Side-chain swaps in a minibinder against bacterial ferredoxin

A proline, set in a loop between a cysteine and a valine, is the landmark of this site on a bacterial ferredoxin, a small iron-sulfur electron carrier. Nearby lie a second cysteine-bearing loop and a helix that presents a leucine, an asparagine and a threonine.

Target sequence: MADKTKRLPDNVAGKYYVDEGCIGCNLCVNTAPTVFAMNADEKAYVKKQPEPGELQDVQAALESCPVSAIGDDGT

The binder has 84 residues and meets the target with its first and third helices.

Starting binder: SREEREALRIVDKLQRIFRLQFEALERQGARRARRGLRELDRHMDRVKRLVRRGEARRAERELREGIREINRLQREAQEEAARG

This is the structural model for those sequences.
């Protein structure tokens, strides 16, 4: 389970975030490219909090993360 | 150890998910996805061997370097699929 006290600084504030456990696999960006991006350190981050039509893809990305680095308890 | 077993599960899941992504790109006509599949297996199998030998620092370094290469090959395959 992701840890909001370790969320990466690049995340836009909100419910969803990527924490320091991210290993840079790009899977979440491939799954929800309107929400996730890769930063200069090759870590994913939330570039935009999802709109309702994007939630299915965001949930799929969260569930697929091999290190469970994506959280939804950021607020 | 418990830590080694967890590391192996993470690498197995990563390998499976990347494999599905490369296979989808190959079906879309991206021939470069085949190299991505080979490099994926080469890197992940080596990471798993290092984990089993207890070489955690080398395993982490190999995983990090492998993911960079796999991501590059995926971007190339995605660009190829978008053209075709």
């Amino acid at each position: 389970m992701a840890d909001k006290t370790k969320r990466l600084p690049d995340n836009v504030a909100g419910k969803y975030y990527v924490d320091e456990g991210c290993i840079g696999c790009n899977l979440c960006v491939n799954t929800a490219p309107t929400v996730f991006a890769m930063n200069a350190d090759e870590k994913a981050y939330v570039k935009k909090q999802p709109e309702p039509g994007e939630l299915q893809d965001v949930q799929a990305a969260l569930e697929s993360c091999p290190v469970s680095a994506i959280g939804d308890d950021g607020t | 150890s418990r830590e080694e077993r967890e590391a192996l599960r993470i690498v197995d899941k990563l390998q499976r998910i990347f494999r599905l992504q490369f296979e989808a790109l190959e079906r879309q006509g991206a021939r470069r996805a085949r190299r991505g599949l080979r490099e994926l297996d080469r890197h992940m199998d080596r990471v798993k061997r290092l984990v089993r030998r207890g070489e955690a620092r080398r395993a982490e370094r190999e995983l990090r370097e492998g993911i960079r290469e796999i991501n590059r090959l995926q971007r190339e395959a995605q660009e190829e699929a978008a053209r075709g």

All structures and binding effects described here are computed, not measured. Each variant is compared with its parent sequence, the best design up to that point.

The first swap, Gln74Ile in the binder's third helix, is predicted to be tolerated. The glutamine hydrogen-bonds to target Asn30, whereas isoleucine only grazes target Asn26. Binder Leu14, Ile17 and Ile67 pick up packing while binder Phe18 loses target Leu27, so gains and losses may cancel. The parent sequence stays.

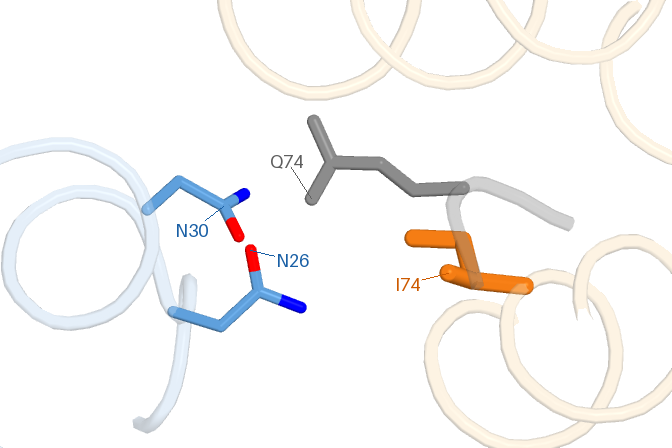
Gln74Ile beside target Asn26 and Asn30, with the old side chain in gray, the new one in orange and target residues in blue. The close-ups each come from a single predicted structure, whose polar contacts are dashed; the discussion ignores those that don't recur across predictions.

Ile10Val, in the first helix, makes no real difference to predicted binding. Isoleucine rests against target Pro66 and Val67, and valine, one carbon smaller, hardly reaches them. Close packing here seems dispensable, but the swap is not kept.

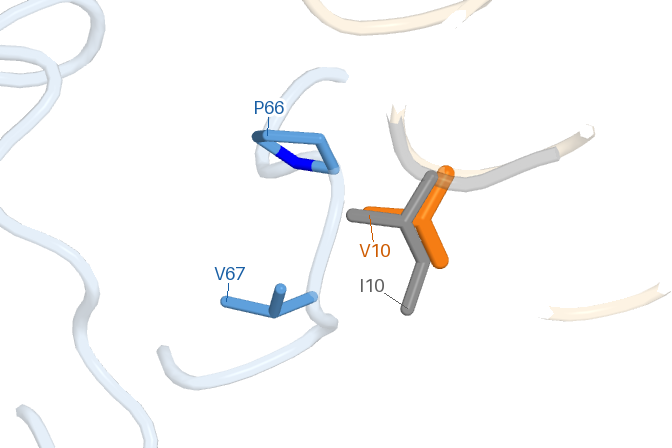
Ile10Val with target Pro66 and Val67.

Combining Ile67Ala and Arg68Gln in the third helix has a negative predicted effect. In the parent, the isoleucine lies against target Ile23 and the arginine forms a salt bridge with target Glu42. The variant cannot be placed reliably on the target. Removing a hydrophobic contact and a charge pair together is a plausible cause, though their shares cannot be separated.

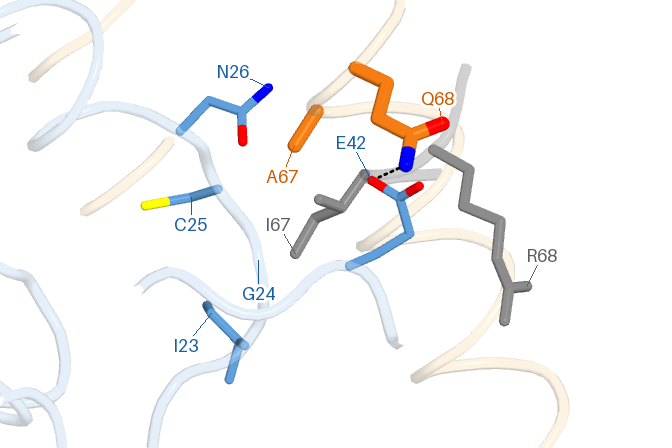
Ile67Ala and Arg68Gln with target Ile23, Gly24, Cys25, Asn26 and Glu42.

Arg68His is predicted to be neutral. Histidine still leans on target Glu42 and replaces the salt bridge with a hydrogen bond, while binder Leu14 gains contact with target Leu27. A full positive charge is apparently not required opposite this glutamate. Arginine remains in the parent.

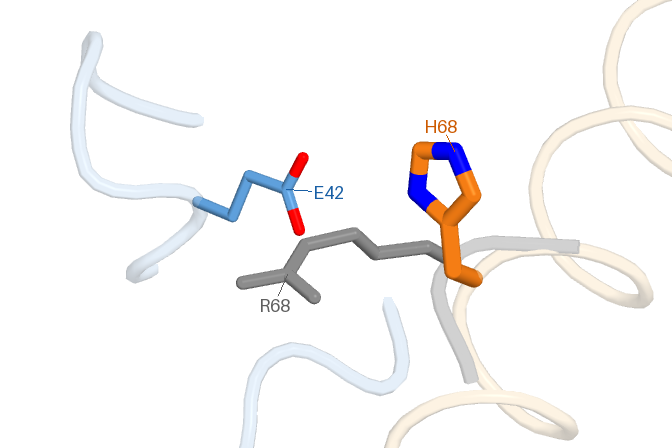
Arg68His opposite target Glu42.

Gln21Ser, in the first helix, is predicted to be damaging. Glutamine both packs against target Asn30 and hydrogen-bonds to it, and with serine no dependable binding arrangement emerges. Serine is polar too, but probably too short to span the gap to the target helix.

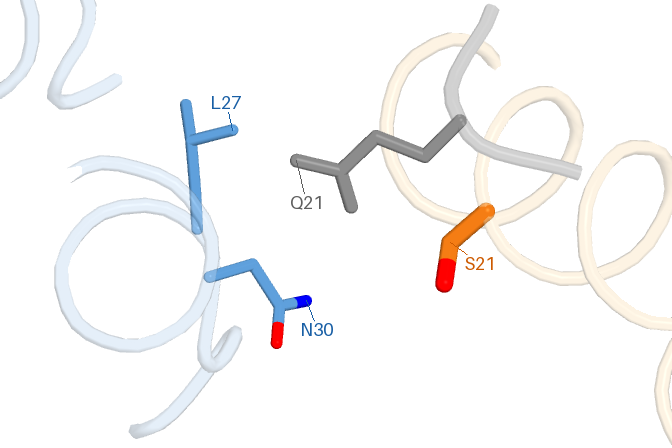
Gln21Ser with target Leu27 and Asn30.

One turn back along that helix, Ile17His is predicted to be strongly advantageous, and it enters the parent sequence. Histidine sits against target Leu27 and Ser64, just as isoleucine does. The difference appears at binder Gln21, which now packs against target Leu27 and hydrogen-bonds to its backbone and to target Thr31. A flat, partly polar ring may suit a spot between a leucine and a serine, letting the helix settle so that its neighbour engages more fully.

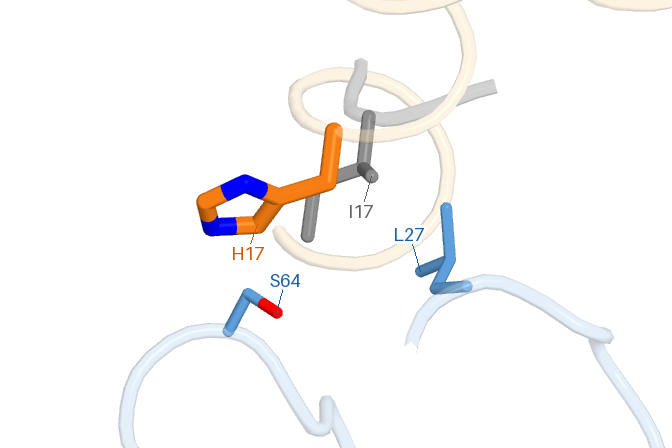
Ile17His with target Leu27 and Ser64.

For Lys13Glu together with Arg75Ala, the predicted effect is strongly negative. In this parent, Lys13 in the first helix hydrogen-bonds to the backbone of target Glu63 and Cys65 and lies along target Ser64 and Pro66. Glutamate merely brushes the proline, and binder His17 and Gln21 lose contacts too, despite new hydrogen bonds from binder Arg9 and Gln74. Position 75, in the third helix, has no lasting contact either way. Suspicion therefore falls on the glutamate, which cannot donate hydrogen bonds to backbone carbonyls, but this pair does not isolate it.

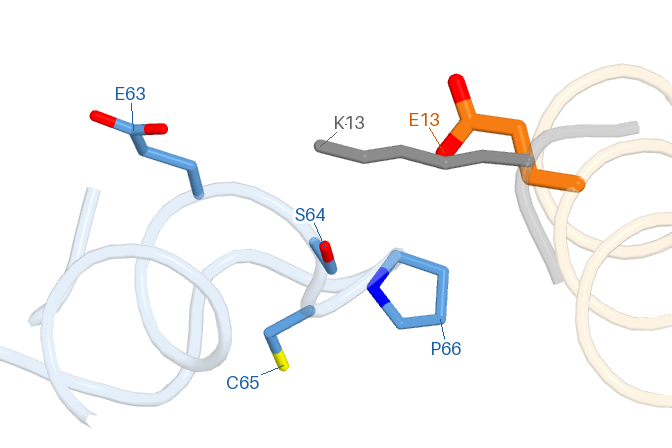
Lys13Glu with target Glu63, Ser64, Cys65 and Pro66.

Leu14Gly is predicted to be damaging. From the first helix, leucine bridges two target loops, touching Ile23 and Cys25 in one and Pro66 in the other. Glycine makes only faint contact with target Leu27 and Pro66, and new contacts from binder Asn71 do not compensate. The swap probably leaves a hollow and may also loosen the helix.

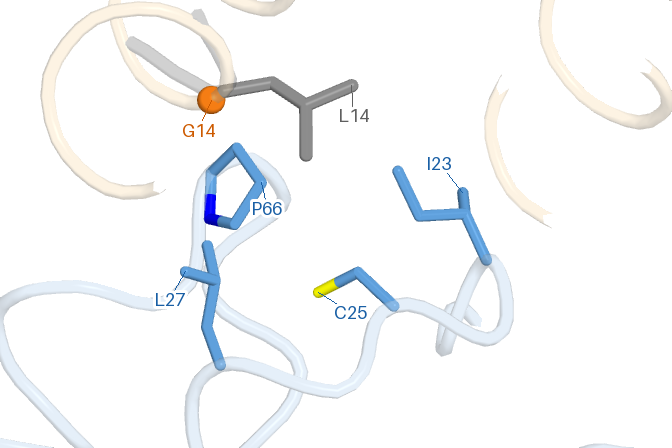
Leu14Gly with target Ile23, Cys25, Leu27 and Pro66.

Lys13Arg has a negative predicted effect. Arginine keeps the backbone hydrogen bonds to target Glu63 and Cys65 and adds another to Pro66, but it no longer lies against target Ser64, and binder Gln78 loses its bond to target Asn30. These contacts do not clearly explain the result. Perhaps lysine's compact tip fits this stretch of backbone better than a broad guanidinium group.

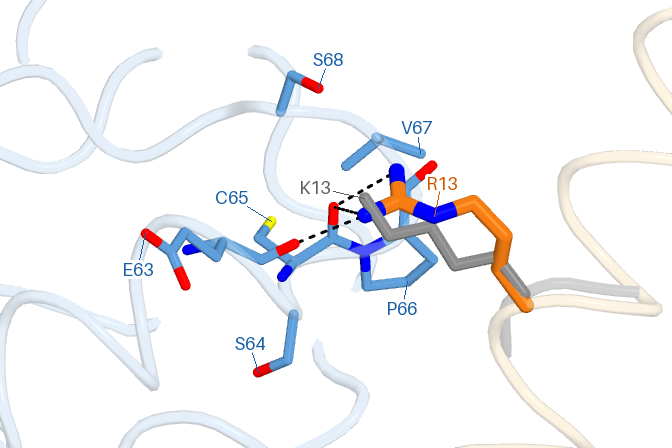
Lys13Arg beside the target segment from Glu63 to Ser68.

With Leu14Val, the predicted effect is negative. Valine holds target Pro66 but loses Ile23 and Cys25. Binder His17 trades target Ser64 for hydrogen bonds to Cys25 and Asn26, binder Lys13 loses its backbone bonds, and binder Arg64 comes close to the like charge of target Lys43. Taken with the glycine result, this suggests that leucine's reach keeps the helix seated across both loops.

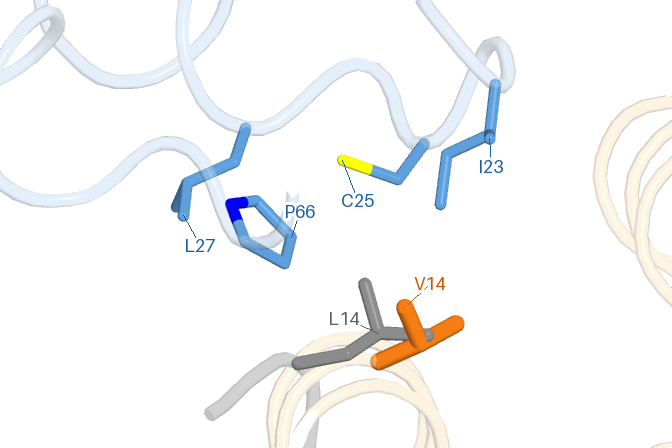
Leu14Val with target Ile23, Cys25, Leu27 and Pro66.

Gln74Leu is predicted to be damaging. The hydrogen bond to target Asn30 gives way to a glancing contact, binder Gln21 lets go of target Leu27, and binder Asn71 shifts its backbone bond from target Gly24 to Cys25. Since isoleucine here is tolerated in the earlier parent, the missing hydrogen bond is unlikely to be the whole cause. The cost may lie in disturbing the Gln21 contacts that arrive with His17.

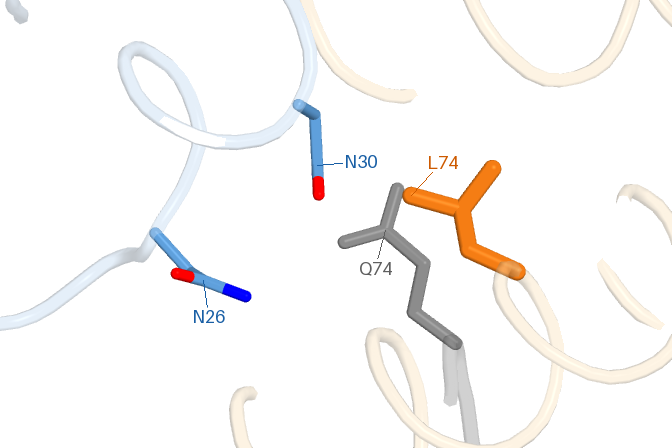
Gln74Leu with target Asn26 and Asn30.

The prediction for Lys13Tyr is strongly negative. Tyrosine packs against target Pro66 but makes none of lysine's backbone hydrogen bonds, and binder Ile10, His17 and Gln21 all give up contacts. Covering the proline seems insufficient, and the bulky ring may displace the first helix.

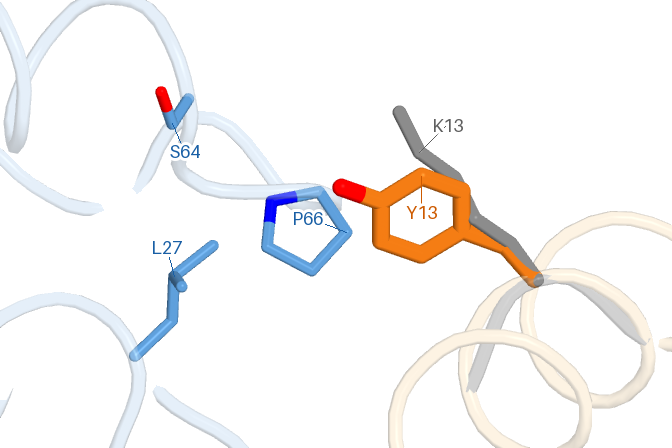
Lys13Tyr with target Leu27, Ser64 and Pro66, the old binder superimposed on the new pose.

Ile10Leu and Ile67Tyr together are predicted to be severely damaging. The parent's isoleucines meet different target loops, Ile10 at Pro66 and Val67, and Ile67 at Ile23 and Cys25. The variant yields no trustworthy model of the complex. Tyrosine may be too large for its place, but a contribution from the leucine cannot be excluded.

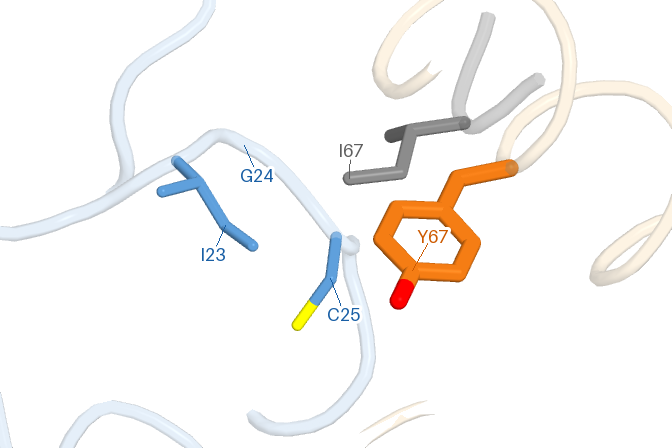
Ile67Tyr with target Ile23, Gly24 and Cys25.

Val51Ile paired with Gln74His is predicted to be advantageous, and both swaps join the parent sequence. Position 51, in the second helix, makes no persistent target contact before or after. His74 packs against target Asn30 in place of glutamine's hydrogen bond, and binder Gln78 loses its bond to the same residue. A ring lying against the amide may be useful, or the isoleucine may steady the binder's fold, so neither swap can take the credit alone.

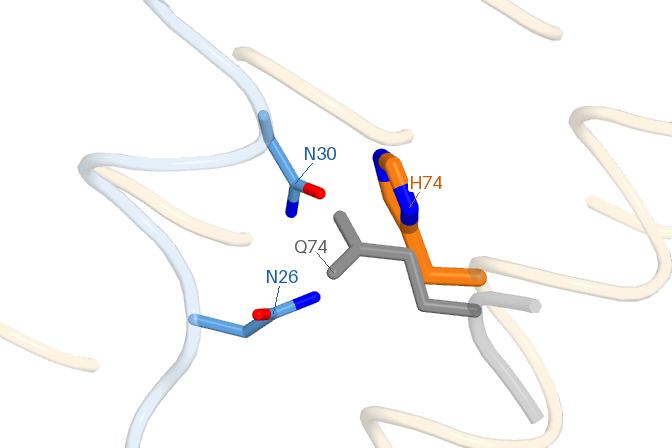
Gln74His with target Asn26 and Asn30.

Gln21Leu has a strongly negative predicted effect. Leucine packs against target Leu27 and Asn30 but cannot reproduce glutamine's hydrogen bonds to the Leu27 backbone, Asn30 and Thr31. Binder Phe18 and His74 also lose packing, and the salt bridge from binder Arg68 disappears. Serine offers polarity without length and leucine bulk without polarity, which suggests that this position needs both reach and hydrogen bonding.

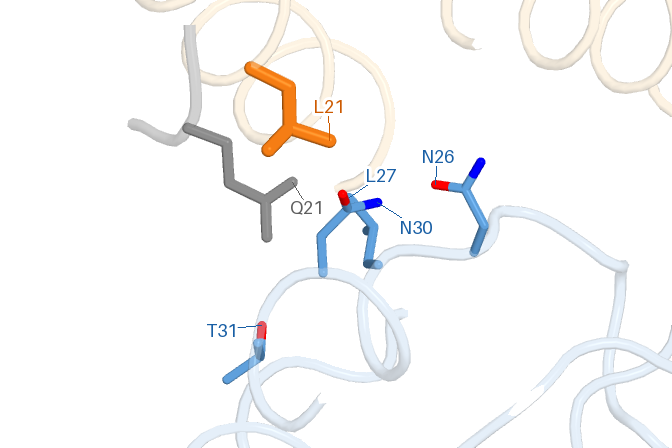
Gln21Leu with target Asn26, Leu27, Asn30 and Thr31.

Phe18Ser, in the first helix, has a positive predicted effect and is carried forward. Phenylalanine rests on target Cys25 and Leu27, whereas serine only skims Leu27, and nothing new forms elsewhere. The contacts do not account for the gain, although the large ring may have been crowding the interface.

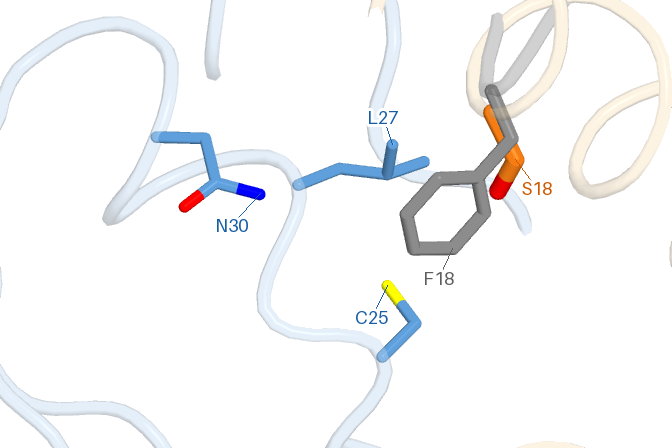
Phe18Ser with target Cys25, Leu27 and Asn30.

Ile67Asn is predicted to be highly damaging. Asparagine exchanges packing against target Ile23 for a hydrogen bond to its backbone and contact with target Gly24 and Cys25. Binder Arg68 gains packing against target Glu42, while binder Lys13 loses it at target Cys65. The new bond probably fails to repay the cost of stripping water from an amide and giving up a hydrophobic contact.

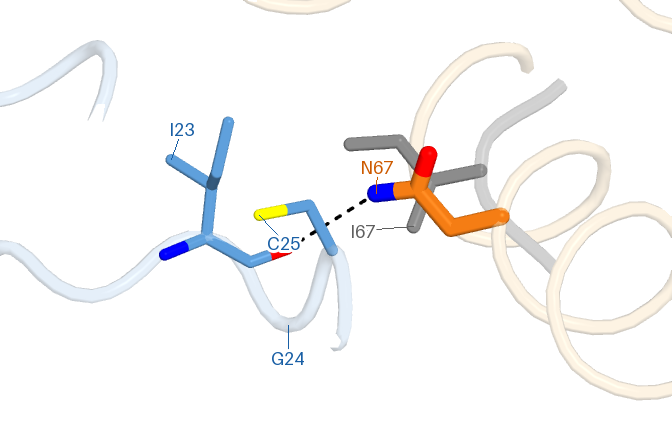
Ile67Asn with target Ile23, Gly24 and Cys25.

Arg75Gln is predicted to be tolerated. Neither side chain engages the target consistently, which fits the lack of change, and the parent keeps its arginine.

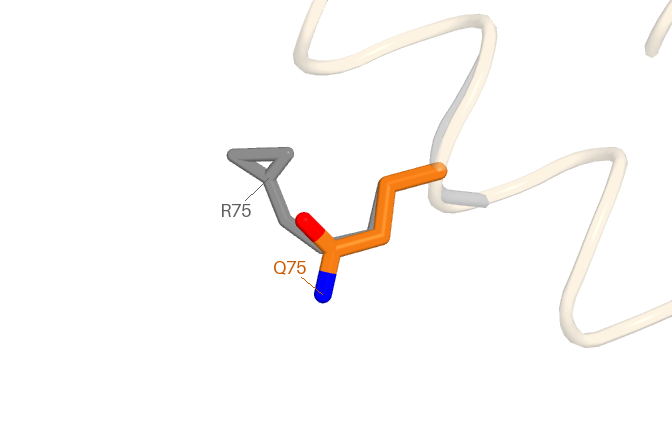
Arg75Gln, with no target residue near enough to be drawn.

The best design overall carries Ile17His, Phe18Ser, Val51Ile and Gln74His. It is predicted to bind far better than the starting design, and its interface is modelled with confidence.

Final binder: SREEREALRIVDKLQRHSRLQFEALERQGARRARRGLRELDRHMDRVKRLIRRGEARRAERELREGIREINRLHREAQEEAARG

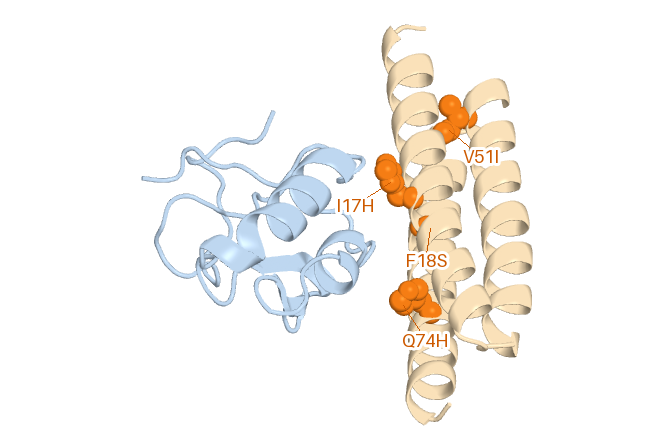
The final complex, with the target in pale blue, the binder in pale orange and the side chains that differ from the start as orange spheres.

Against this target, the predictions favor a first helix with closely fitted polar side chains flanking a hydrophobic centre. Lysine at binder position 13 bonds to the target backbone just before Pro66, and neither arginine nor tyrosine matches it. Glutamine at 21 reaches target Leu27, Asn30 and Thr31, where serine and leucine both fare worse. Between them, the models prefer leucine at 14 to smaller residues for spanning the loops, histidine at 17 against target Leu27 and Ser64, and serine over phenylalanine at 18.

On the third helix, they favor isoleucine at 67 against target Ile23, with asparagine to be avoided and alanine and tyrosine suspect from the paired swaps. Arginine or histidine at 68 serves opposite target Glu42. Histidine at 74 is favored beside target Asn30, at least in company with isoleucine at 51, while leucine at 74 is disfavored. Binder Asn71 bonds to the backbone of target Gly24 but is untested, and positions 10 and 75 allow some latitude. Above all, the predictions disfavor swaps that disturb the hydrogen bonds of binder Lys13 and Gln21 or the packing of Leu14 and Ile67, even when new contacts appear in exchange.